The target was a DUF4176 domain-containing protein from an unclassified Sarcina, possibly a single domain of the full protein. Its binding site comprised a strand running from Thr68 to Arg72, the following loop through Asn77, the helical residues Asp78 and Met81, and an N-terminal stretch around Phe7.

Target sequence: MGNRMRFHGLLPIGSVVRIGDVKKRLLIIGRVQRKAGEEDLHDYCSVPFPEGYLDGDHLIFHDHSDITYICRVGYINDAEMDLQRRLEAFLQEKKG

Starting 87-residue minibinder: MKATRIDLKATDLSSGDWAVTVDLAYDDGGRRRQQSFAIIVTAEEREALGLTLREFLERLAELLAAMDVEDIFENPGELPLRLRARR

The predicted pose of the binder on its target:
Amino acid sequence: MGNRMRFHGLLPIGSVVRIGDVKKRLLIIGRVQRKAGEEDLHDYCSVPFPEGYLDGDHLIFHDHSDITYICRVGYINDAEMDLQRRLEAFLQEKKG
Amino acid sequence: MKATRIDLKATDLSSGDWAVTVDLAYDDGGRRRQQSFAIIVTAEEREALGLTLREFLERLAELLAAMDVEDIFENPGELPLRLRARR
Repeated sequence: MGNRMRFHGLLPIGSVVRIGDVKKRLLIIGRVQRKAGEEDLHDYCSVPFPEGYLDGDHLIFHDHSDITYICRVGYINDAEMDLQRRLEAFLQEKKG
Repeated sequence: MKATRIDLKATDLSSGDWAVTVDLAYDDGGRRRQQSFAIIVTAEEREALGLTLREFLERLAELLAAMDVEDIFENPGELPLRLRARR
């Protein structure tokens, strides 16, 4: 089951998801991130749930298309909606 | 199948929109599942509905309880429209 819900944009930080066929849950802590030493931007940077941030070796970079299950959508307020719009505008320019 | 638990949370946005998060628990072929989604109810949709937030959440919970889970996930953005139609 893909993630084609209400948001065509990025999930908020604080969302808990699964990617691929992996059962371990991930907590989204960042959007539009580049892994050190790589050129590619990723939609998300996550940490293991419930452990949280452990160190840089346990950061997981992944894309929205990798998400197969949404356990929890993060907190949404005016600040989150503003950032979503800005990130989506940025991503649209990069795809151009 | 039907949801076995429905949890709703809403945030009133300064735009006049409501951000509504829905958590559904259900059994899928003997597996317990919990999935989440969110909808934005625009100020225009709020006006057309004519409901308070409390009334909206009550009506939404009733609608979700009556729907098959597969139908809920197919087009969650249309839920406010379905509430208008039910009167």

The binder's third strand lay along the target strand, while its Leu13 and Ser14 met target Asp78. Each trial applied edits to the best binder so far, here called the working design. All structures and changes in binding were computed, and none was confirmed by measurement.

The first trial combined Phe37→Gln, at a third-strand residue that grazed target Val73, with Pro76→Arg, in a loop lacking stable target contact. The pair was predicted to be neutral for binding, and the working design stood. Although the binder shifted, Gln37 still only grazed Val73 and Arg76 found no partner, suggesting that neither position contributed much here.

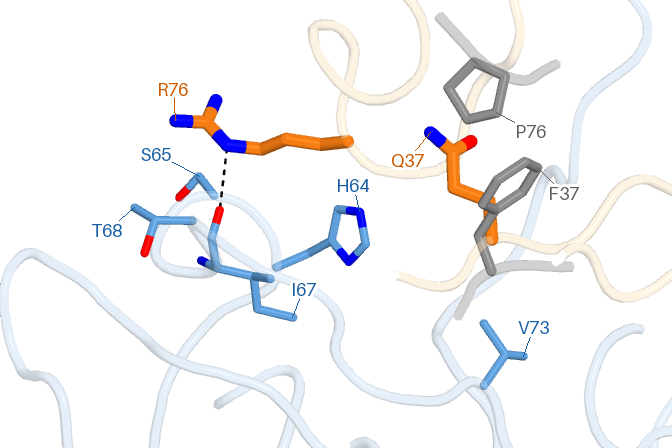
Phe37→Gln and Pro76→Arg near target His64, Ile67, Thr68 and Val73, with the old binder overlaid on the new pose (old side chains gray, new ones orange, target residues blue). These views use one predicted model apiece and draw its polar contacts as dashes; the text goes by what most predictions agree on, which may be fewer bonds.

Ser36→Thr and Ala38→Val both altered the third strand. Ser36 formed a backbone hydrogen bond with target Ile70 and rested against Arg72, while Ala38 lay against target Phe7. The edits seemed to diminish predicted affinity greatly and were discarded. No reliable binding mode emerged. Both introduced β-branching, which may have crowded a closely fitted strand.

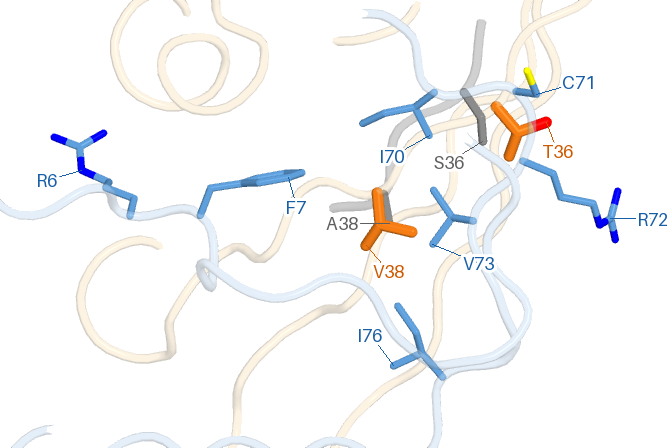
Ser36→Thr and Ala38→Val beside target Phe7, Ile70 and Arg72.

The third trial made Gln34→Glu, Glu45→Asp and Gly77→Leu. The backbone of strand residue Gln34 hydrogen-bonded to target Tyr69, Glu45 in the first helix had no lasting contact, and loop residue Gly77 brushed target Arg6. Computed affinity was higher, and this variant became the working design. Glu34 kept the backbone bond, while Asp45 and Leu77 made no persistent contact, so these contacts left the gain unexplained.

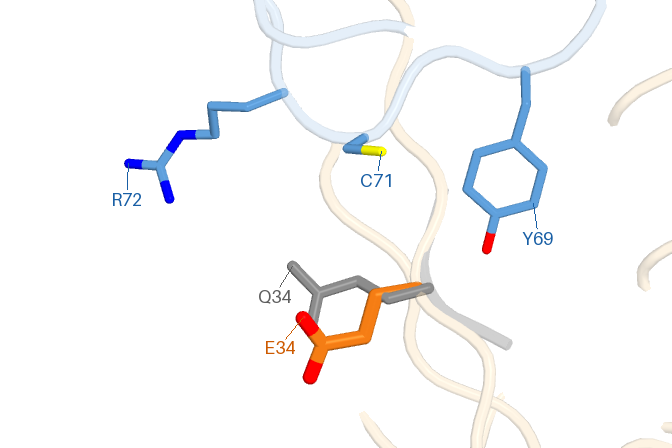
Gln34→Glu beside target Tyr69, Cys71 and Arg72.

Next came Glu34→Gly, Phe37→Tyr and Phe73→Met. Glu34 held the bond to target Tyr69, Phe37 now leaned on target Met5, and Phe73 in the third helix had no regular partner. Modelled binding worsened, and the edits were dropped. Tyr37 stayed on Met5 and binder Ala38 gained contact with target Phe7, but Gly34 and neighboring Gln35 both lost Tyr69. Flexible glycine may have loosened this end of the strand.

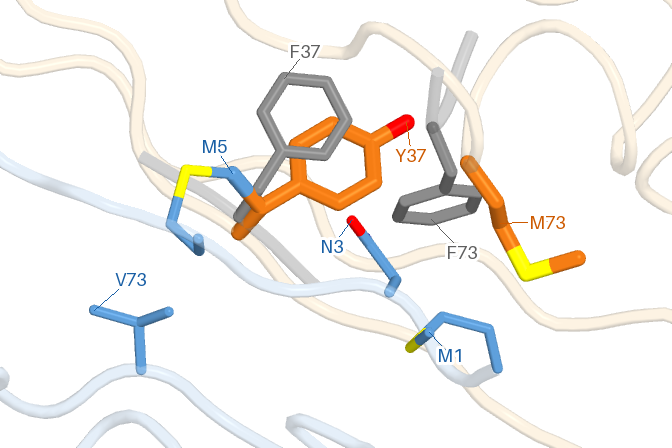
Phe37→Tyr and Phe73→Met with target Met1, Asn3, Met5 and Val73.

Glu34→Met and Ser36→Val were tested with Glu74→Met, at a third-helix position without sustained contact. Glu34 was bonded to target Tyr69, and Ser36 by now supplemented its Ile70 and Arg72 contacts with a hydrogen bond to the backbone of target Val73. According to the prediction, the binder became far worse at holding the target, and the variant was rejected. It could not be placed with confidence. Valine has no hydroxyl to offer Val73, a plausible cause, though the edits were not separated.

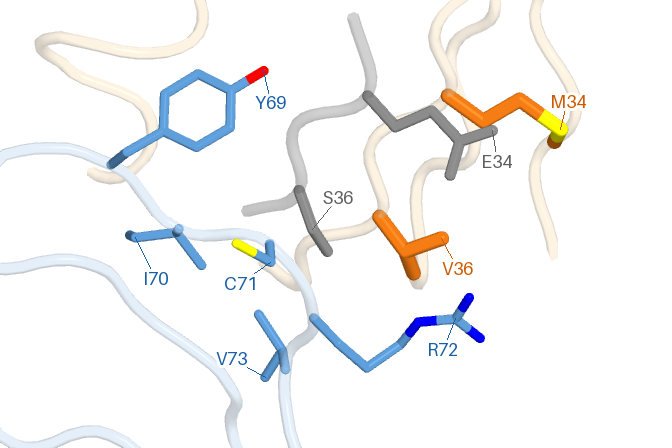
Glu34→Met and Ser36→Val against target residues Tyr69 to Val73.

The sixth trial paired Gln35→Arg, at a strand residue lying on target Tyr69, with Leu60→Tyr, at a second-helix residue not engaged with the target. The calculation flagged a possible affinity gain, and both edits entered the working design. Arg35 remained on Tyr69, whose ring can suit a long cationic side chain, and Tyr60 stayed unengaged. The binder also moved, bringing its Thr21 onto target Val73, Phe37 onto target Arg6, and Ala38 into a backbone hydrogen bond with target Phe7. This broader seating probably mattered, whichever edit produced it.

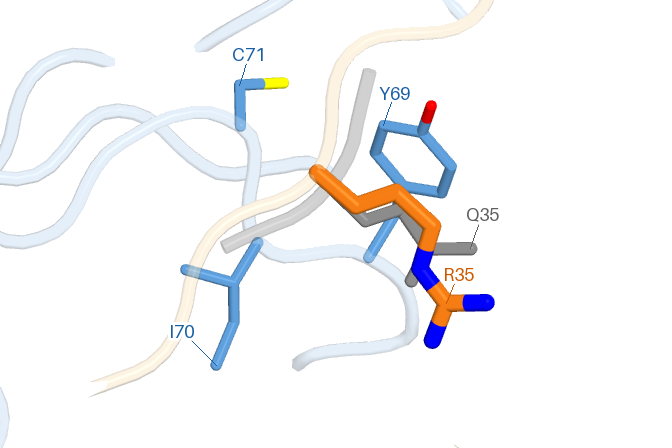
Gln35→Arg beside target Tyr69, Ile70 and Cys71.

Tyr26→Arg, in the second strand, and Leu79→Phe, in a loop, replaced residues with no consistent target contact. Together they were predicted to be detrimental and were not kept. Arg26 found no partner, and Phe79 merely skimmed target Arg6. In the shifted complex, binder Arg35 hydrogen-bonded to target Tyr69, binder Asp45 reached target Met5, and binder Arg33 escaped the like charge of target Arg18. These apparently favorable changes did not account for the decline.

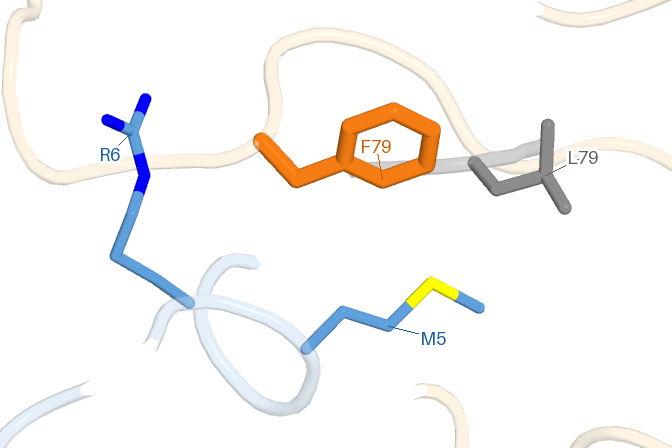
Leu79→Phe near target Met5 and Arg6, with the old binder overlaid on the new pose.

The eighth trial comprised Leu13→Ile, Glu34→Tyr and Ser36→Asn. First-strand Leu13 nestled against target Asn77, Asp78 and Met81, while Glu34 and Ser36 were bonded along the target's Tyr69–Val73 segment. The combination appeared to reduce computed affinity sharply and was set aside. No credible complex was obtained. Asparagine is polar but larger than serine, so polarity alone may not suffice at position 36, although the other edits could have contributed.

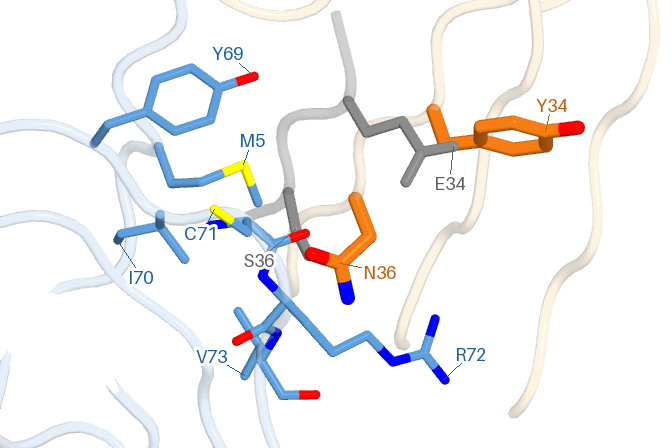
Glu34→Tyr and Ser36→Asn with target Met5 and Tyr69 to Val73.

Glu34→Phe and Ser36→Asp again changed the residues bonded to target Tyr69, Ile70 and Val73. Predicted affinity was much lower, leaving the working design unchanged. Those hydrogen bonds survived, and Asp36 pressed against target Cys71, Arg72 and Val73. However, the binder was displaced, separating its Thr21, Asp23 and Phe37 from target Val73, Arg72 and Arg6, respectively. The larger side chain may have been accommodated at the expense of the surrounding interface.

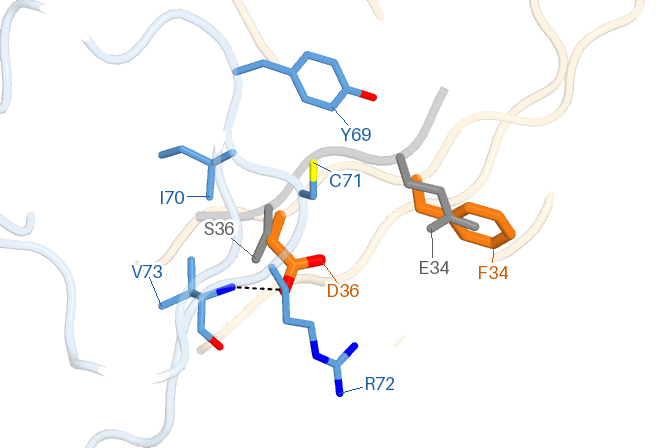
Glu34→Phe and Ser36→Asp along target residues Tyr69 to Val73.

The tenth trial introduced Ala19→Pro, Ile39→Val and Ile72→Val. Second-strand Ala19 touched target Ile76, third-strand Ile39 covered target Met5 and Arg6, and the backbone of third-helix Ile72 hydrogen-bonded to that arginine. Binding worsened in the model, and the edits were abandoned. Pro19 retained Ile76, but both valines lost their contacts, and the repositioned binder gave up the Val73, Arg6 and Phe7 interactions gained in the sixth trial. Shorter side chains may have supported the target's N-terminal stretch less well.

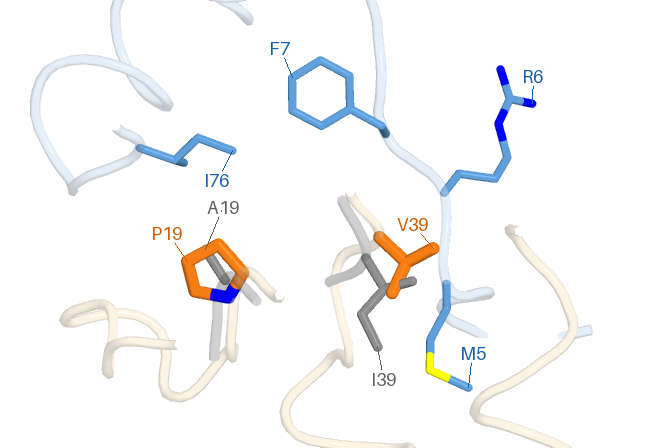
Ala19→Pro and Ile39→Val near target Met5, Arg6, Phe7 and Ile76.

Arg35→Tyr, Ser36→Leu and Phe73→Glu followed. Arg35 lay on target Tyr69, Ser36 bridged target Ile70 and Val73, and Phe73 lightly touched target Arg6. The prediction made this binder much poorer at holding the target, and it was not adopted. Its placement was unresolved. Leucine at position 36 added bulk and removed the hydroxyl, while the charge at position 73 might also have disturbed the binder's own packing.

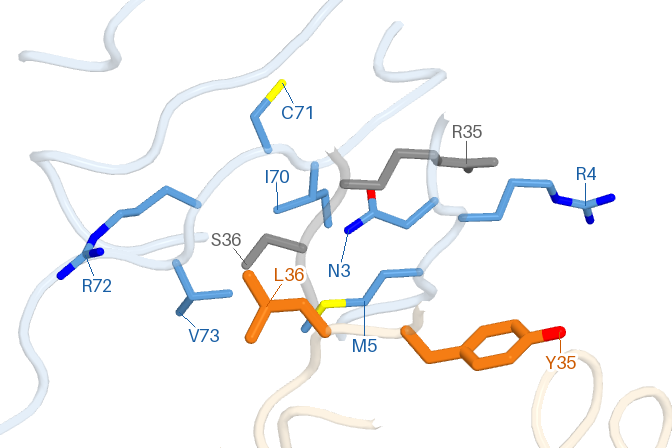
Arg35→Tyr and Ser36→Leu with target Asn3 to Met5 and Ile70 to Val73.

The twelfth trial made Asp45→Ser, where the aspartate grazed target Met5, and Leu79→Ser, where the leucine had no stable target contact. A large affinity loss was predicted, and neither edit was retained. Neither serine engaged the target, and the binder moved so that its Phe37 left target Arg6 and its Ala38 lost both packing and backbone bonding with target Phe7. The original residues may have helped indirectly to position the strand.

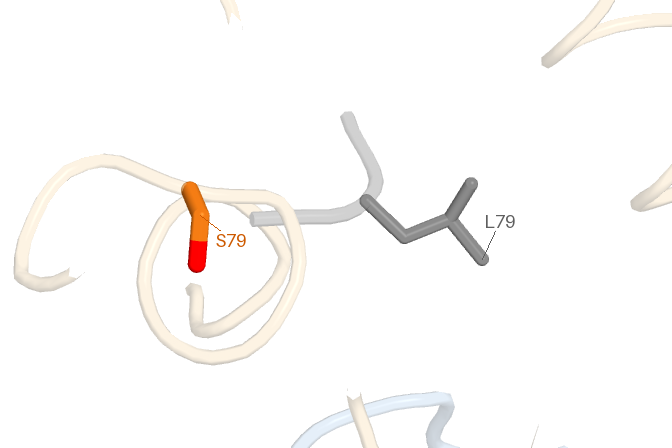
Leu79→Ser with the old binder overlaid on the new pose and no target residue near enough to draw.

Pro76→Glu, in a loop, was combined with Leu81→Pro, in the fourth helix. Neither original residue contacted the target persistently. The pair was predicted to benefit binding and was carried into the working design. Glu76 only brushed target Arg6 and Ile70, and Pro81 made no lasting contact, but binder Leu77 now settled against target Ile67, Thr68 and Ile70. Relocating the proline may have reshaped the loop, letting a leucine introduced earlier reach this partly hydrophobic surface.

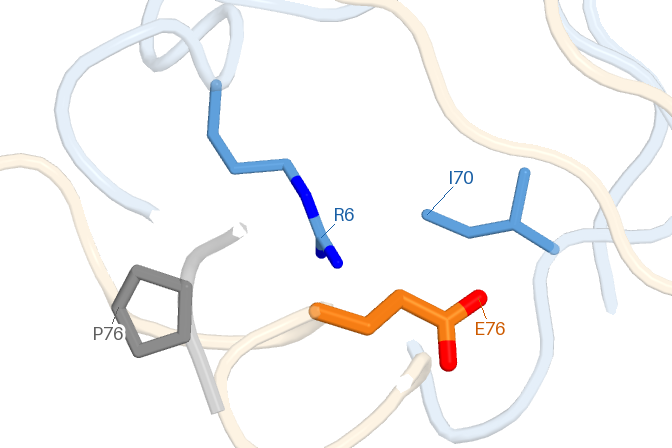
Pro76→Glu near target Arg6 and Ile70, with the old binder overlaid on the new pose.

The fourteenth trial joined Arg35→His and Ser36→Ala, at the residues facing target Tyr69 to Val73, with Arg87→Trp, at a terminal residue salt-bridged to target Asp63. The edits seemed to diminish modelled affinity and were discarded. Ala36 preserved the Ile70 and Arg72 contacts but lacked the Val73 bond, His35 only skimmed target Tyr69 and Ile70, and Trp87 lost the salt bridge. Binder Ile72 also released target Arg6, and Leu77 left target Ile67 and Thr68. Alanine apparently fitted, but the losses were too dispersed to assign to one edit.

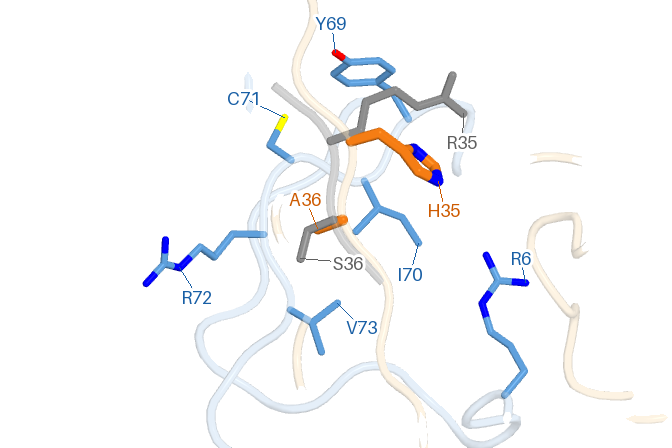
Arg35→His and Ser36→Ala with target Arg6 and Tyr69 to Val73.

Val22→Ala, in the second strand, and Leu53→Lys, in the second helix, involved residues without regular target contact. Predicted affinity was similar, and the working design remained in place. Neither replacement engaged the target, which probably explained the tolerance.

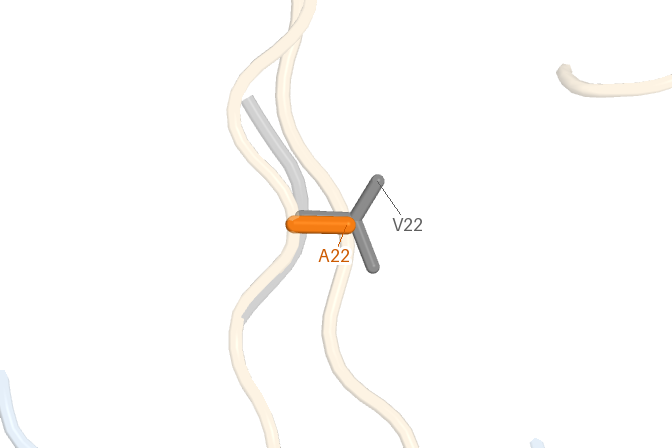
Val22→Ala, with no target residue near enough to draw.

Arg33→Pro replaced a third-strand residue that rested on target Tyr69 near the like charge of target Arg18. It accompanied Ala65→Gly, at a second-helix position lacking contact. Computed binding held, and the edits were not taken forward. Pro33 removed the repulsion but scarcely reached Tyr69, so the two effects may have cancelled. Gly65 remained unengaged.

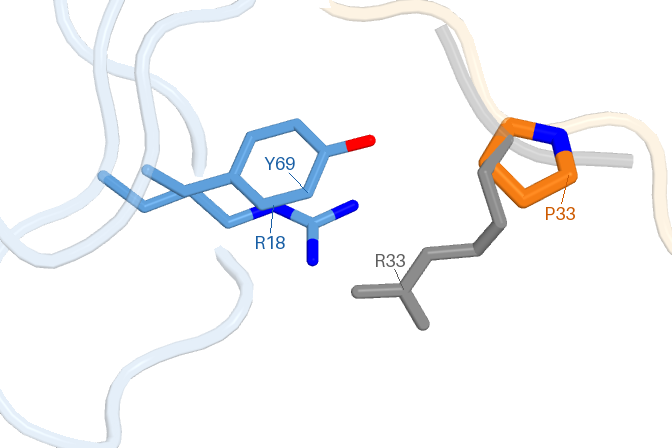
Arg33→Pro beside target Arg18 and Tyr69.

In the seventeenth trial, Leu13→Phe altered the residue against target Asn77, Asp78 and Met81, and Leu79→Ala altered one that now touched target His64. According to the prediction, the binder held the target less well, and the variant was rejected. Phe13 added target Ile76 to its contacts and Ala79 kept His64, but binder Ala38 and Arg82 lost their packing with target Phe7 and Glu88, respectively. Extra local contact may thus have cost fit elsewhere.

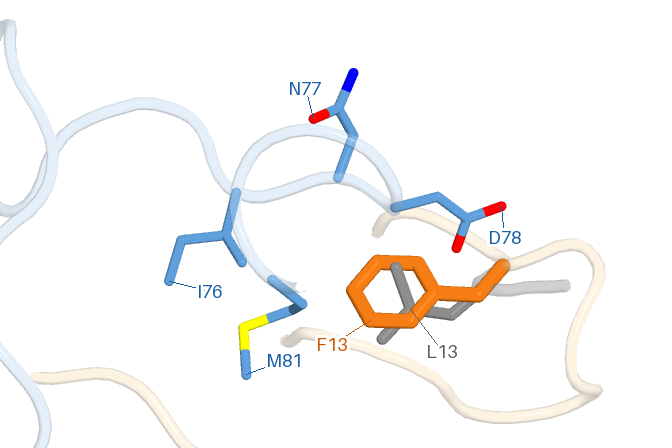
Leu13→Phe against target Ile76, Asn77, Asp78 and Met81.

The best design overall came from the thirteenth trial and carried Gln34→Glu, Gln35→Arg, Glu45→Asp, Leu60→Tyr, Pro76→Glu, Gly77→Leu and Leu81→Pro. It was predicted to bind far better than the starting design, with a confidently modelled interface.

Final sequence: MKATRIDLKATDLSSGDWAVTVDLAYDDGGRRRERSFAIIVTAEDREALGLTLREFLERYAELLAAMDVEDIFENELELPPRLRARR

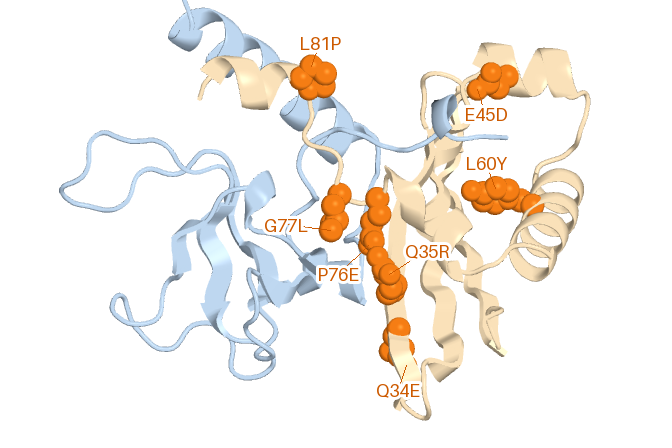
The final complex, with the target pale blue, the binder pale orange and side chains differing from the start as orange spheres.

The predictions favored a binder whose third strand formed backbone hydrogen bonds to both target segments, through Glu34 and Ser36 to Tyr69 and Ile70, and through Ala38 and Ile40 to Phe7 and Met5. Position 36 appeared to need a small side chain with a hydroxyl. Every variant replacing that serine fared worse, the alanine variant least severely, although each carried other edits. Around it, the preferred binder residues were Arg35 on target Tyr69, a small Ala38 on target Phe7, and hydrophobic Ile39 and Ile40 against the N-terminal stretch. Binder Leu13 by target Met81 and Leu77 by target Ile67 and Ile70 extended the packing, while Ser14 hydrogen-bonded to target Asp78. Complementary charges completed the modelled interface, with binder Asp23 and Asp45 facing target Arg72 and Arg4, and binder Arg82, Arg86 and Arg87 facing target Glu88, Asp43 and Asp63. With the same caution about combined edits, the predictions argued against enlarging Ser36, placing glycine at position 34, shortening Ile39 and Ile72, or replacing Leu13 or Leu79.